Reading a nanobody interface, one round at a time

The target is a stress-response A/B barrel domain-containing protein from the oyster mushroom, Pleurotus ostreatus.

Target sequence: MTYIHFALSKFKPEVDAAAKDAIFQKAGELVKQLDVPGLIRVHAGPPADPTYAGGYEFALTAEFEDIRGFQAYLPHPAHIKLLKLTKGLTIPSSLISYQIDTSKKVAAKL

The binder is a nanobody, numbered sequentially along its chain rather than by an antibody scheme.

Starting nanobody: DVQLQASGGGSVQAGGSLRLSCVASQNVTRFITLGWYRQVPGSQRERVALILKDFTLYAGSVEGRFTISRDNAKNSIYLQMNNLKPEDSAVYYCRASRGKAYWGQGTQVTVSS

Predicted complex (target, then binder):
Amino acid sequence: MTYIHFALSKFKPEVDAAAKDAIFQKAGELVKQLDVPGLIRVHAGPPADPTYAGGYEFALTAEFEDIRGFQAYLPHPAHIKLLKLTKGLTIPSSLISYQIDTSKKVAAKL
Amino acid sequence: DVQLQASGGGSVQAGGSLRLSCVASQNVTRFITLGWYRQVPGSQRERVALILKDFTLYAGSVEGRFTISRDNAKNSIYLQMNNLKPEDSAVYYCRASRGKAYWGQGTQVTVSS
């Protein structure tokens, strides 16, 4: 049973390709600094195929053993630096923050 | 219109140091990225060092030897290059961008063994 976090956003028009490359390189360095208990894996990057990405260009996914790992991630210094890295460079209304808790069963209404 | 004027290139023996300077005609704080690139004949320009907001990035081949910095009061960015190697020989270009990219004129760095 895991707790899976997704964060997606769109870059502002003034963020060019060189800036995006730098953002992803720095984001890759920062996610390696996440020494959060219960973190299983984390990735940040652009869409592999933009065709159906809806114009989203930045995604981070992090998987935790349970919600307590996600709760410890939120104030972690590396996460705060990730927020600072993108602040002002992404469109605020585009932000998606979405979590799946695989320990919870939701009955499908068929 | 933004103009960038690069200087500080020259010839130096391996192990030596150089400091490149780039003066902008406008306040450097307006840009998203400030950086140094280099090019050898027959190759594409490659990123050497870059400032993005409060973050810096370096090419792996120069990390620990080169330091990018800026002086907002002088509208300038710098590249301190220490322990220079022959493979660092290239034309160095400063770059600033926000949507549009602006390039300085190149300054030649030549490192002899």

The site spans two helical stretches of the target, A18 to L30 and K81 to T86, and neighbouring loops. The nanobody's CDR2 lies against the helices, CDR1 reaches target V15, A19 and L89, and CDR3 meets the acidic E14 and D16. All structures and binding outcomes here are computational predictions, not measurements. Each round mutates the reference, the best nanobody so far.

Problem: What does L52V do in CDR2?

Solution: Predicted affinity is lower. Leucine rests against target A19 and I23, whereas valine only grazes them, and binder T33, F55 and T56 lose contacts too. Valine is probably too short for this hydrophobic patch.

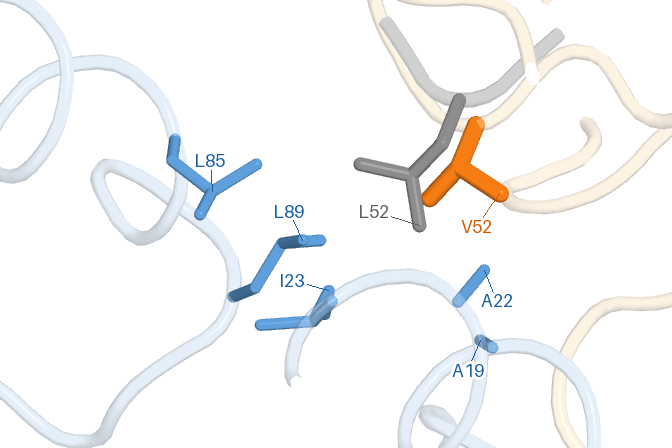
L52V near target A19, I23 and L89, with the old side chain gray, the new one orange and target residues blue. Each close-up shows one of several predicted models, with close polar atoms joined by dashes; the description keeps to bonds found in a majority of the models.

Problem: How do L52P and Y58L fare in CDR2?

Solution: Predicted binding is greatly reduced, and the complex cannot be modelled reliably. Proline may distort the backbone where leucine met target A19 and I23. Y58 only brushed target Q25, but its replacement could also contribute.

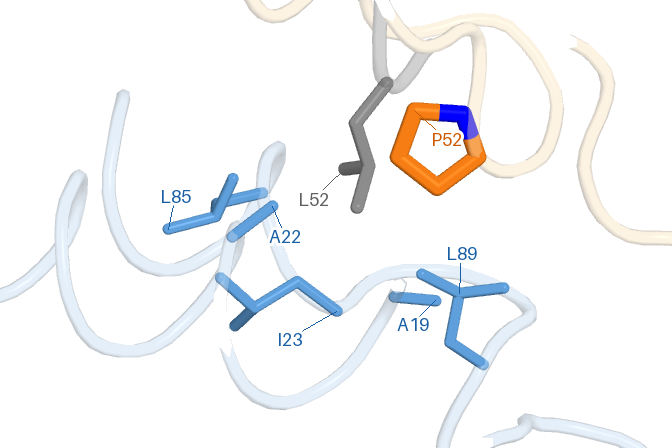
L52P near target A19 and I23.

Problem: What follows from I32K in CDR1?

Solution: Predicted affinity falls sharply, with no dependable binding geometry. Isoleucine sits against target E14, V15 and L89. Despite the nearby acid, a charge probably suits this largely greasy spot poorly.

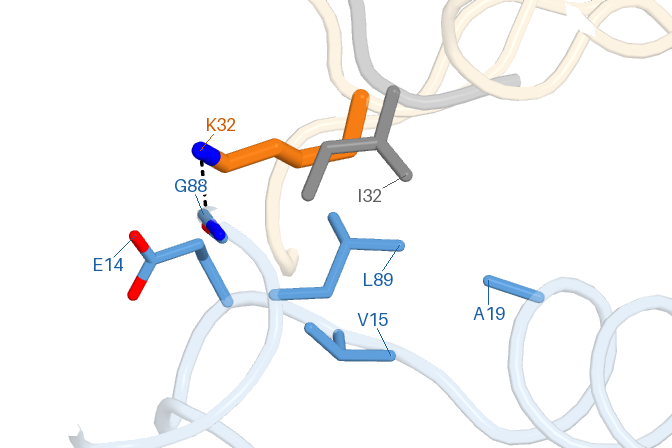
I32K near target E14, V15 and L89.

Problem: What is the effect of L57V in CDR2?

Solution: Predicted affinity increases, and this becomes the reference. Both side chains touch target A22, Q25 and K26, so the contacts do not explain the gain. Compact valine may simply fit the helix surface more easily.

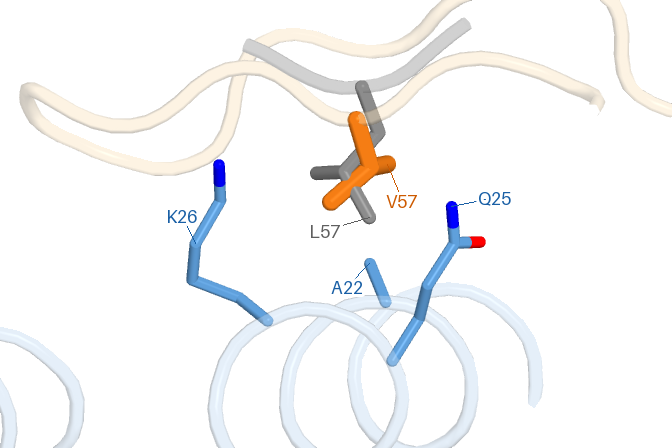
L57V near target A22, Q25 and K26.

Problem: What happens with L50P and F55L in CDR2?

Solution: The predicted effect is strongly negative, and the nanobody's placement becomes uncertain. L50 skimmed target A18 and A22, while F55 lay against target K26, K81, K84 and L85. Backbone strain from proline or loss of the broad ring could be responsible.

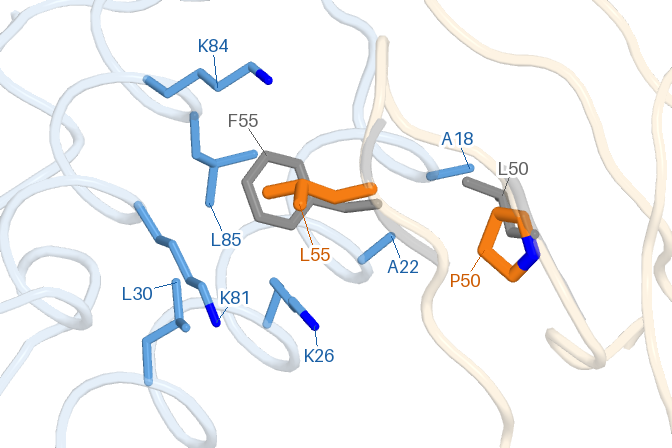
F55L and L50P near target A18, A22, K26, K84 and L85.

Problem: How does the reference respond to K53E in CDR2 and R98N in CDR3?

Solution: Predicted binding is reduced. Glutamate still touches target L89 but lacks lysine's hydrogen bonds to the backbone of target K84 and K87. Asparagine gives up arginine's salt bridge to target E14, and binder I32 loses hydrophobic contacts. Either mutation could account for the decline.

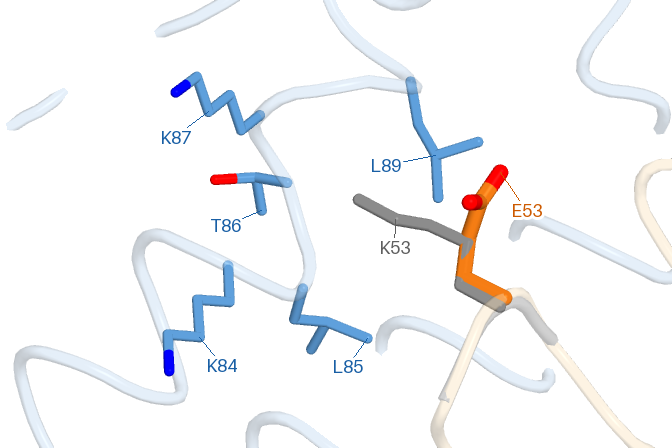
K53E near target K84, K87 and L89.

Problem: What comes of L52I with R95I in CDR3?

Solution: Predicted binding is essentially unchanged, so the reference stays. I52 keeps target A19 and I23 and adds A22. I95 loses the salt bridge to target D16, although binder R98 gains a backbone hydrogen bond to that residue. Gains and losses may cancel.

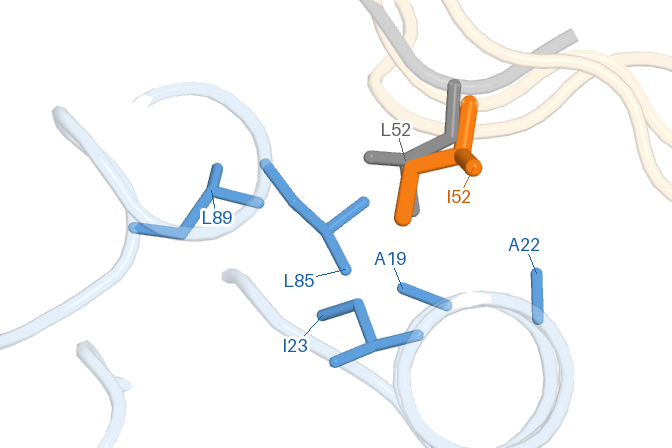
L52I near target A19, A22 and I23.

Problem: What about L50P with G99S in CDR3?

Solution: Predicted affinity is much lower. P50 drifts from target A18 and A22, and serine touches target E14 without glycine's backbone hydrogen bond. Binder R47 and Y58 also lose hydrogen bonds to target Q25. Proline at 50 is again suspect, but has not been tested alone.

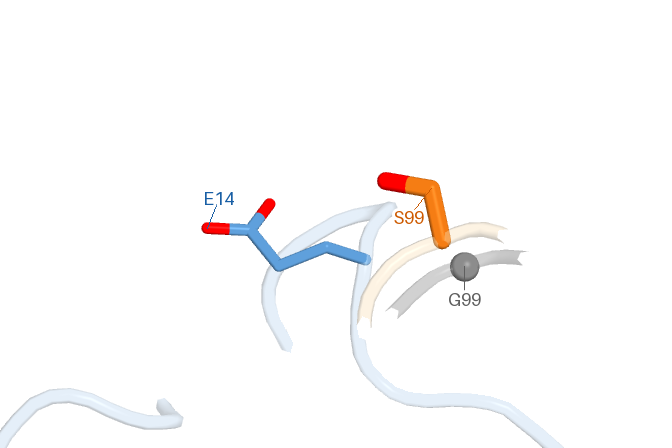
G99S near target E14.

Problem: How do L50H and L52W affect binding?

Solution: The predicted effect is severely negative, and no trustworthy complex emerges. The leucines faced target A18, A19, A22 and I23, where larger rings may crowd the helix. Their separate effects are unknown.

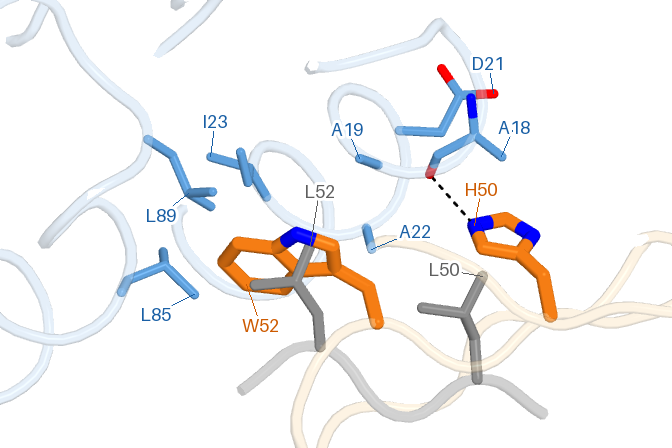
L52W and L50H near target A18, A19, A22 and I23.

Problem: What results from L50F and S97R in CDR3?

Solution: Predicted affinity decreases steeply. Yet F50 makes fuller contact with target A18, and R97 replaces serine's hydrogen bond to target D16 with a salt bridge. These contacts do not explain the drop, though added bulk might.

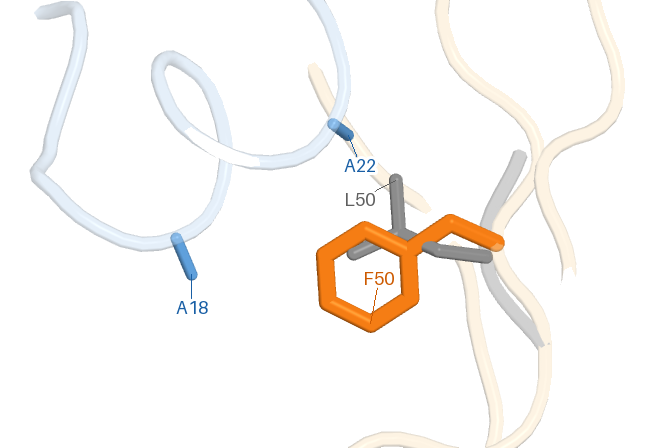
L50F near target A18 and A22.

Problem: What does R95K do by itself?

Solution: Predicted affinity is lower. Lysine keeps the charge but loses the salt bridge to target D16, merely brushing A18. Arginine's longer reach and forked tip probably suit this gap better.

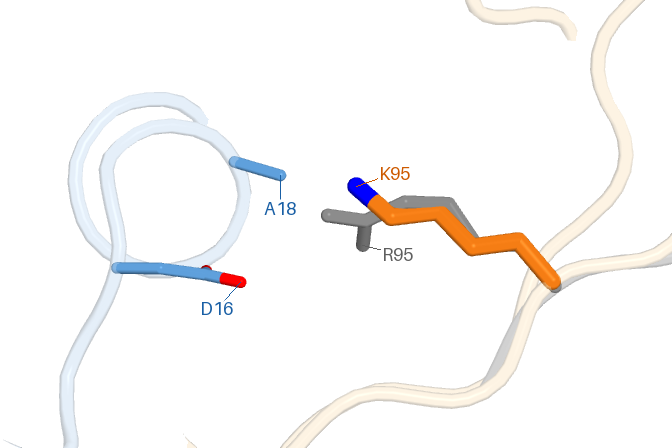
R95K near target D16 and A18.

Problem: Where do K53Y and G99R lead?

Solution: The predicted effect is negative. Tyrosine fails to hold the target, giving up lysine's bonds to the K84 and K87 backbone. R99 retains the backbone bond to target E14 and adds contact there, so position 53 is the likelier cause.

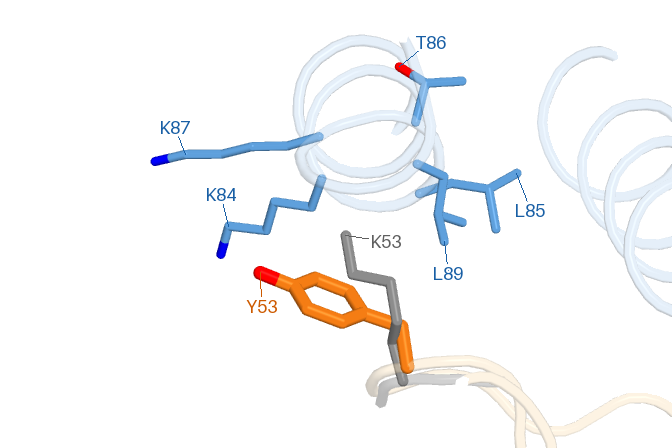
K53Y near target K84, K87 and L89.

Problem: What follows from T56D in CDR2 and S97D?

Solution: Predicted binding is reduced. D56 preserves the backbone hydrogen bond to target K26, but D97 replaces a hydrogen bond to target D16 with a neighbouring negative charge. Repulsion is plausible, and binder R98 also loses its salt bridge to target E14.

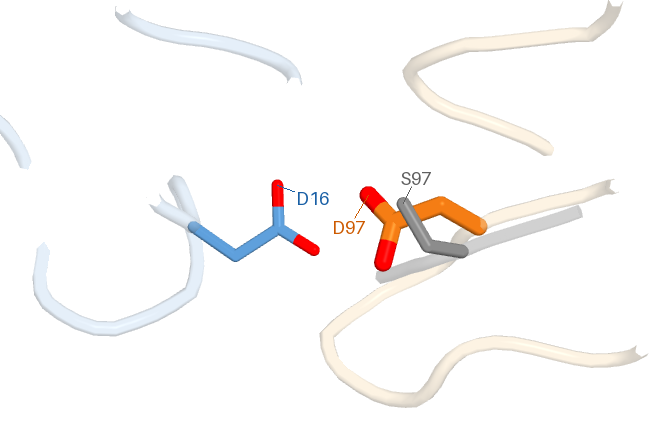
S97D near target D16.

Problem: How do F55I and Y58I fare?

Solution: Predicted affinity is far lower. I55 keeps target K26 and L85 but misses K81 and K84, and I58 loses the backbone bond to target Q25. Binder L52, T56 and V57 shed contacts too, suggesting that one or both aromatic residues help seat CDR2.

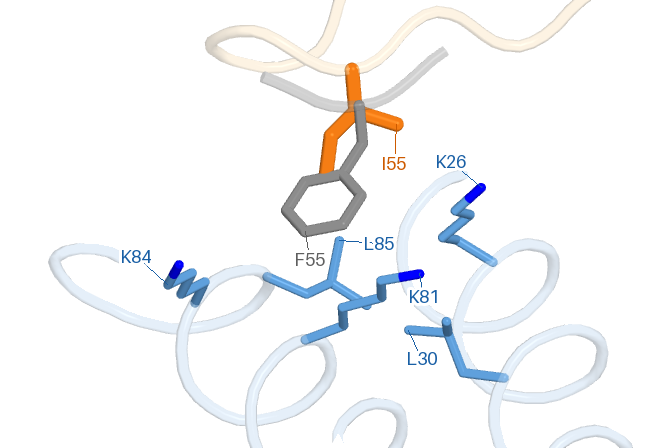
F55I near target K26, K81, K84 and L85.

Problem: What is the combined effect of T56N, S97D and G99W?

Solution: Predicted affinity decreases. N56 and W99 keep their backbone bonds to target K26 and E14 respectively, and tryptophan also reaches target P13. D97 again sits beside target D16, making repulsion a likely, though unisolated, cause.

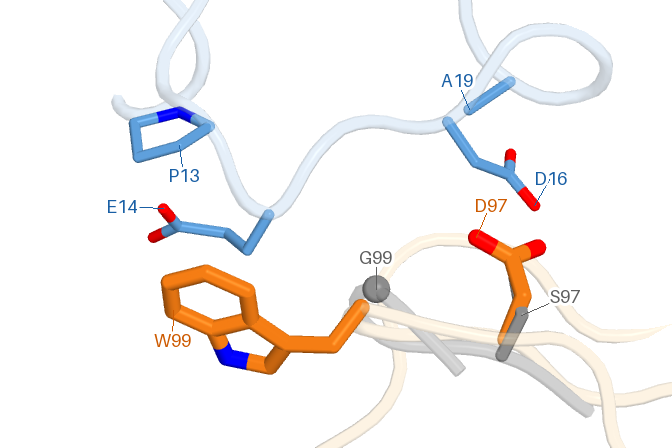
G99W and S97D near target P13, E14 and D16.

Problem: What happens with I32R and V57W?

Solution: Predicted binding is drastically reduced, with no reliable docking arrangement. Arginine brings charge to the spot by target V15 and L89, as lysine did. Tryptophan may also be too large for valine's place against target A22, Q25 and K26.

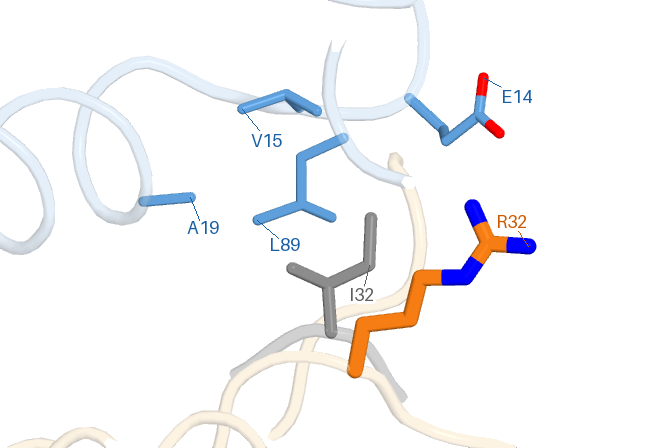
I32R, laid onto the earlier design's pose, near target E14, V15 and L89.

Problem: What do K53N and D54E do in CDR2?

Solution: Predicted binding is improved, and the pair joins the reference. Asparagine gives up contact with target L89 but hydrogen bonds to the backbone of L85 as well as K84 and K87. Its amide seems well suited to this helix end. E54 reaches target K84, where the shorter aspartate had no lasting contact, so either mutation may help.

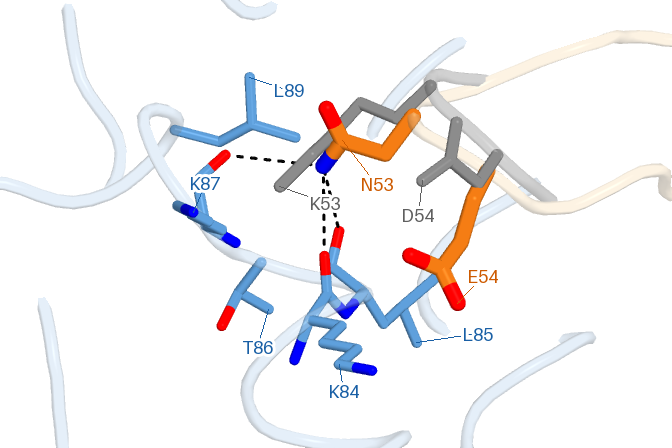
K53N and D54E near target K84, L85 and K87.

Problem: What comes of V28I in CDR1, together with L52I and S97A?

Solution: Predicted affinity is higher, and all three are carried forward. Position 28 stays off the target, I52 touches target A19, I23 and L89 as leucine did, and alanine gives up serine's hydrogen bond to target D16. The contacts leave the gain unexplained, but that bond appears dispensable.

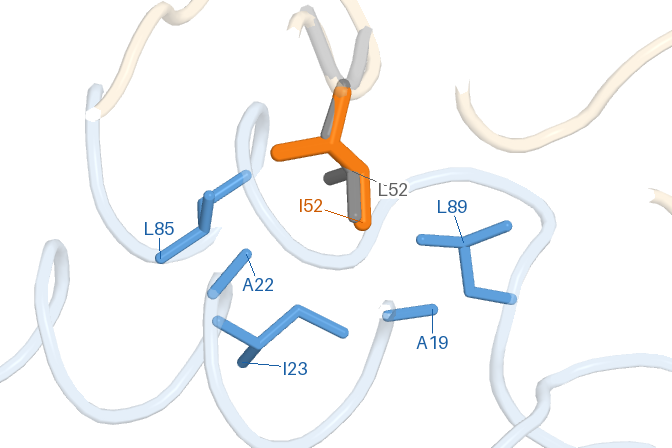
L52I near target A19, I23 and L89.

Problem: How do E54M, T56Q and V57F affect binding?

Solution: The predicted effect is strongly negative. M54 leaves target K84, Q56 loses the backbone bond to target K26, and F57 keeps target A22 and K26 but not Q25. Binder I52 and Y58 lose contacts too. The ring at 57 may displace CDR2, though any of the three could contribute.

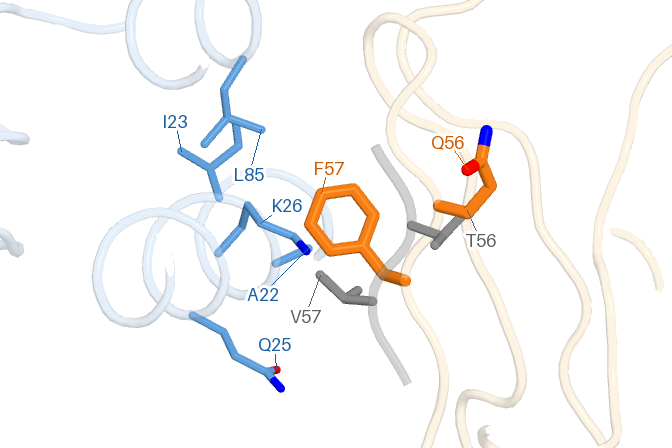
V57F and T56Q near target A22, Q25 and K26.

The best design overall carries V28I, L52I, K53N, D54E, L57V and S97A. Its modelled interface is confident, and its predicted binding is far better than the starting nanobody's.

Final nanobody: DVQLQASGGGSVQAGGSLRLSCVASQNITRFITLGWYRQVPGSQRERVALIINEFTVYAGSVEGRFTISRDNAKNSIYLQMNNLKPEDSAVYYCRAARGKAYWGQGTQVTVSS

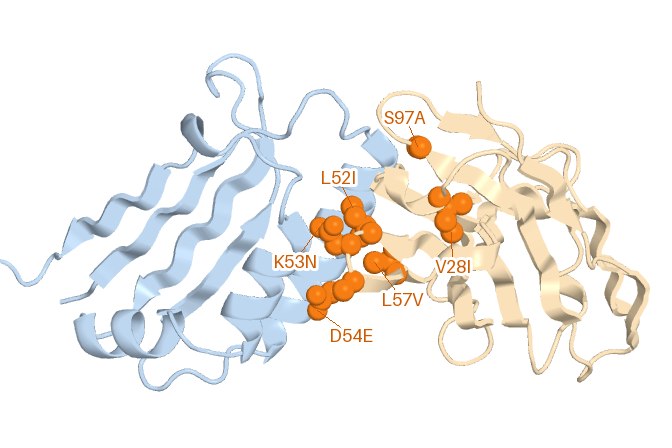
The final complex, with the target pale blue, the binder pale orange and side chains that differ from the start as orange spheres.

For this target, the predictions favor a snug hydrophobic core: isoleucine at binder position 32 against target V15 and L89, isoleucine or leucine at 52 against target A19 and I23, phenylalanine at 55 against target K26 and L85, and compact valine at 57. Around it, they favor N53 bonding to the target backbone near K84, paired with E54, and arginines at 95 and 98 facing target D16 and E14. A small neutral residue suits 97, while binder T56, Y58 and G99 supply backbone hydrogen bonds.

The predictions argue against positive charge at 32, and against valine at 52 or lysine at 95. On the weaker evidence of combined mutations, they also disfavor aspartate at 97, proline or rings at 50 and 52, large aromatics at 57, and removing the ring at 55.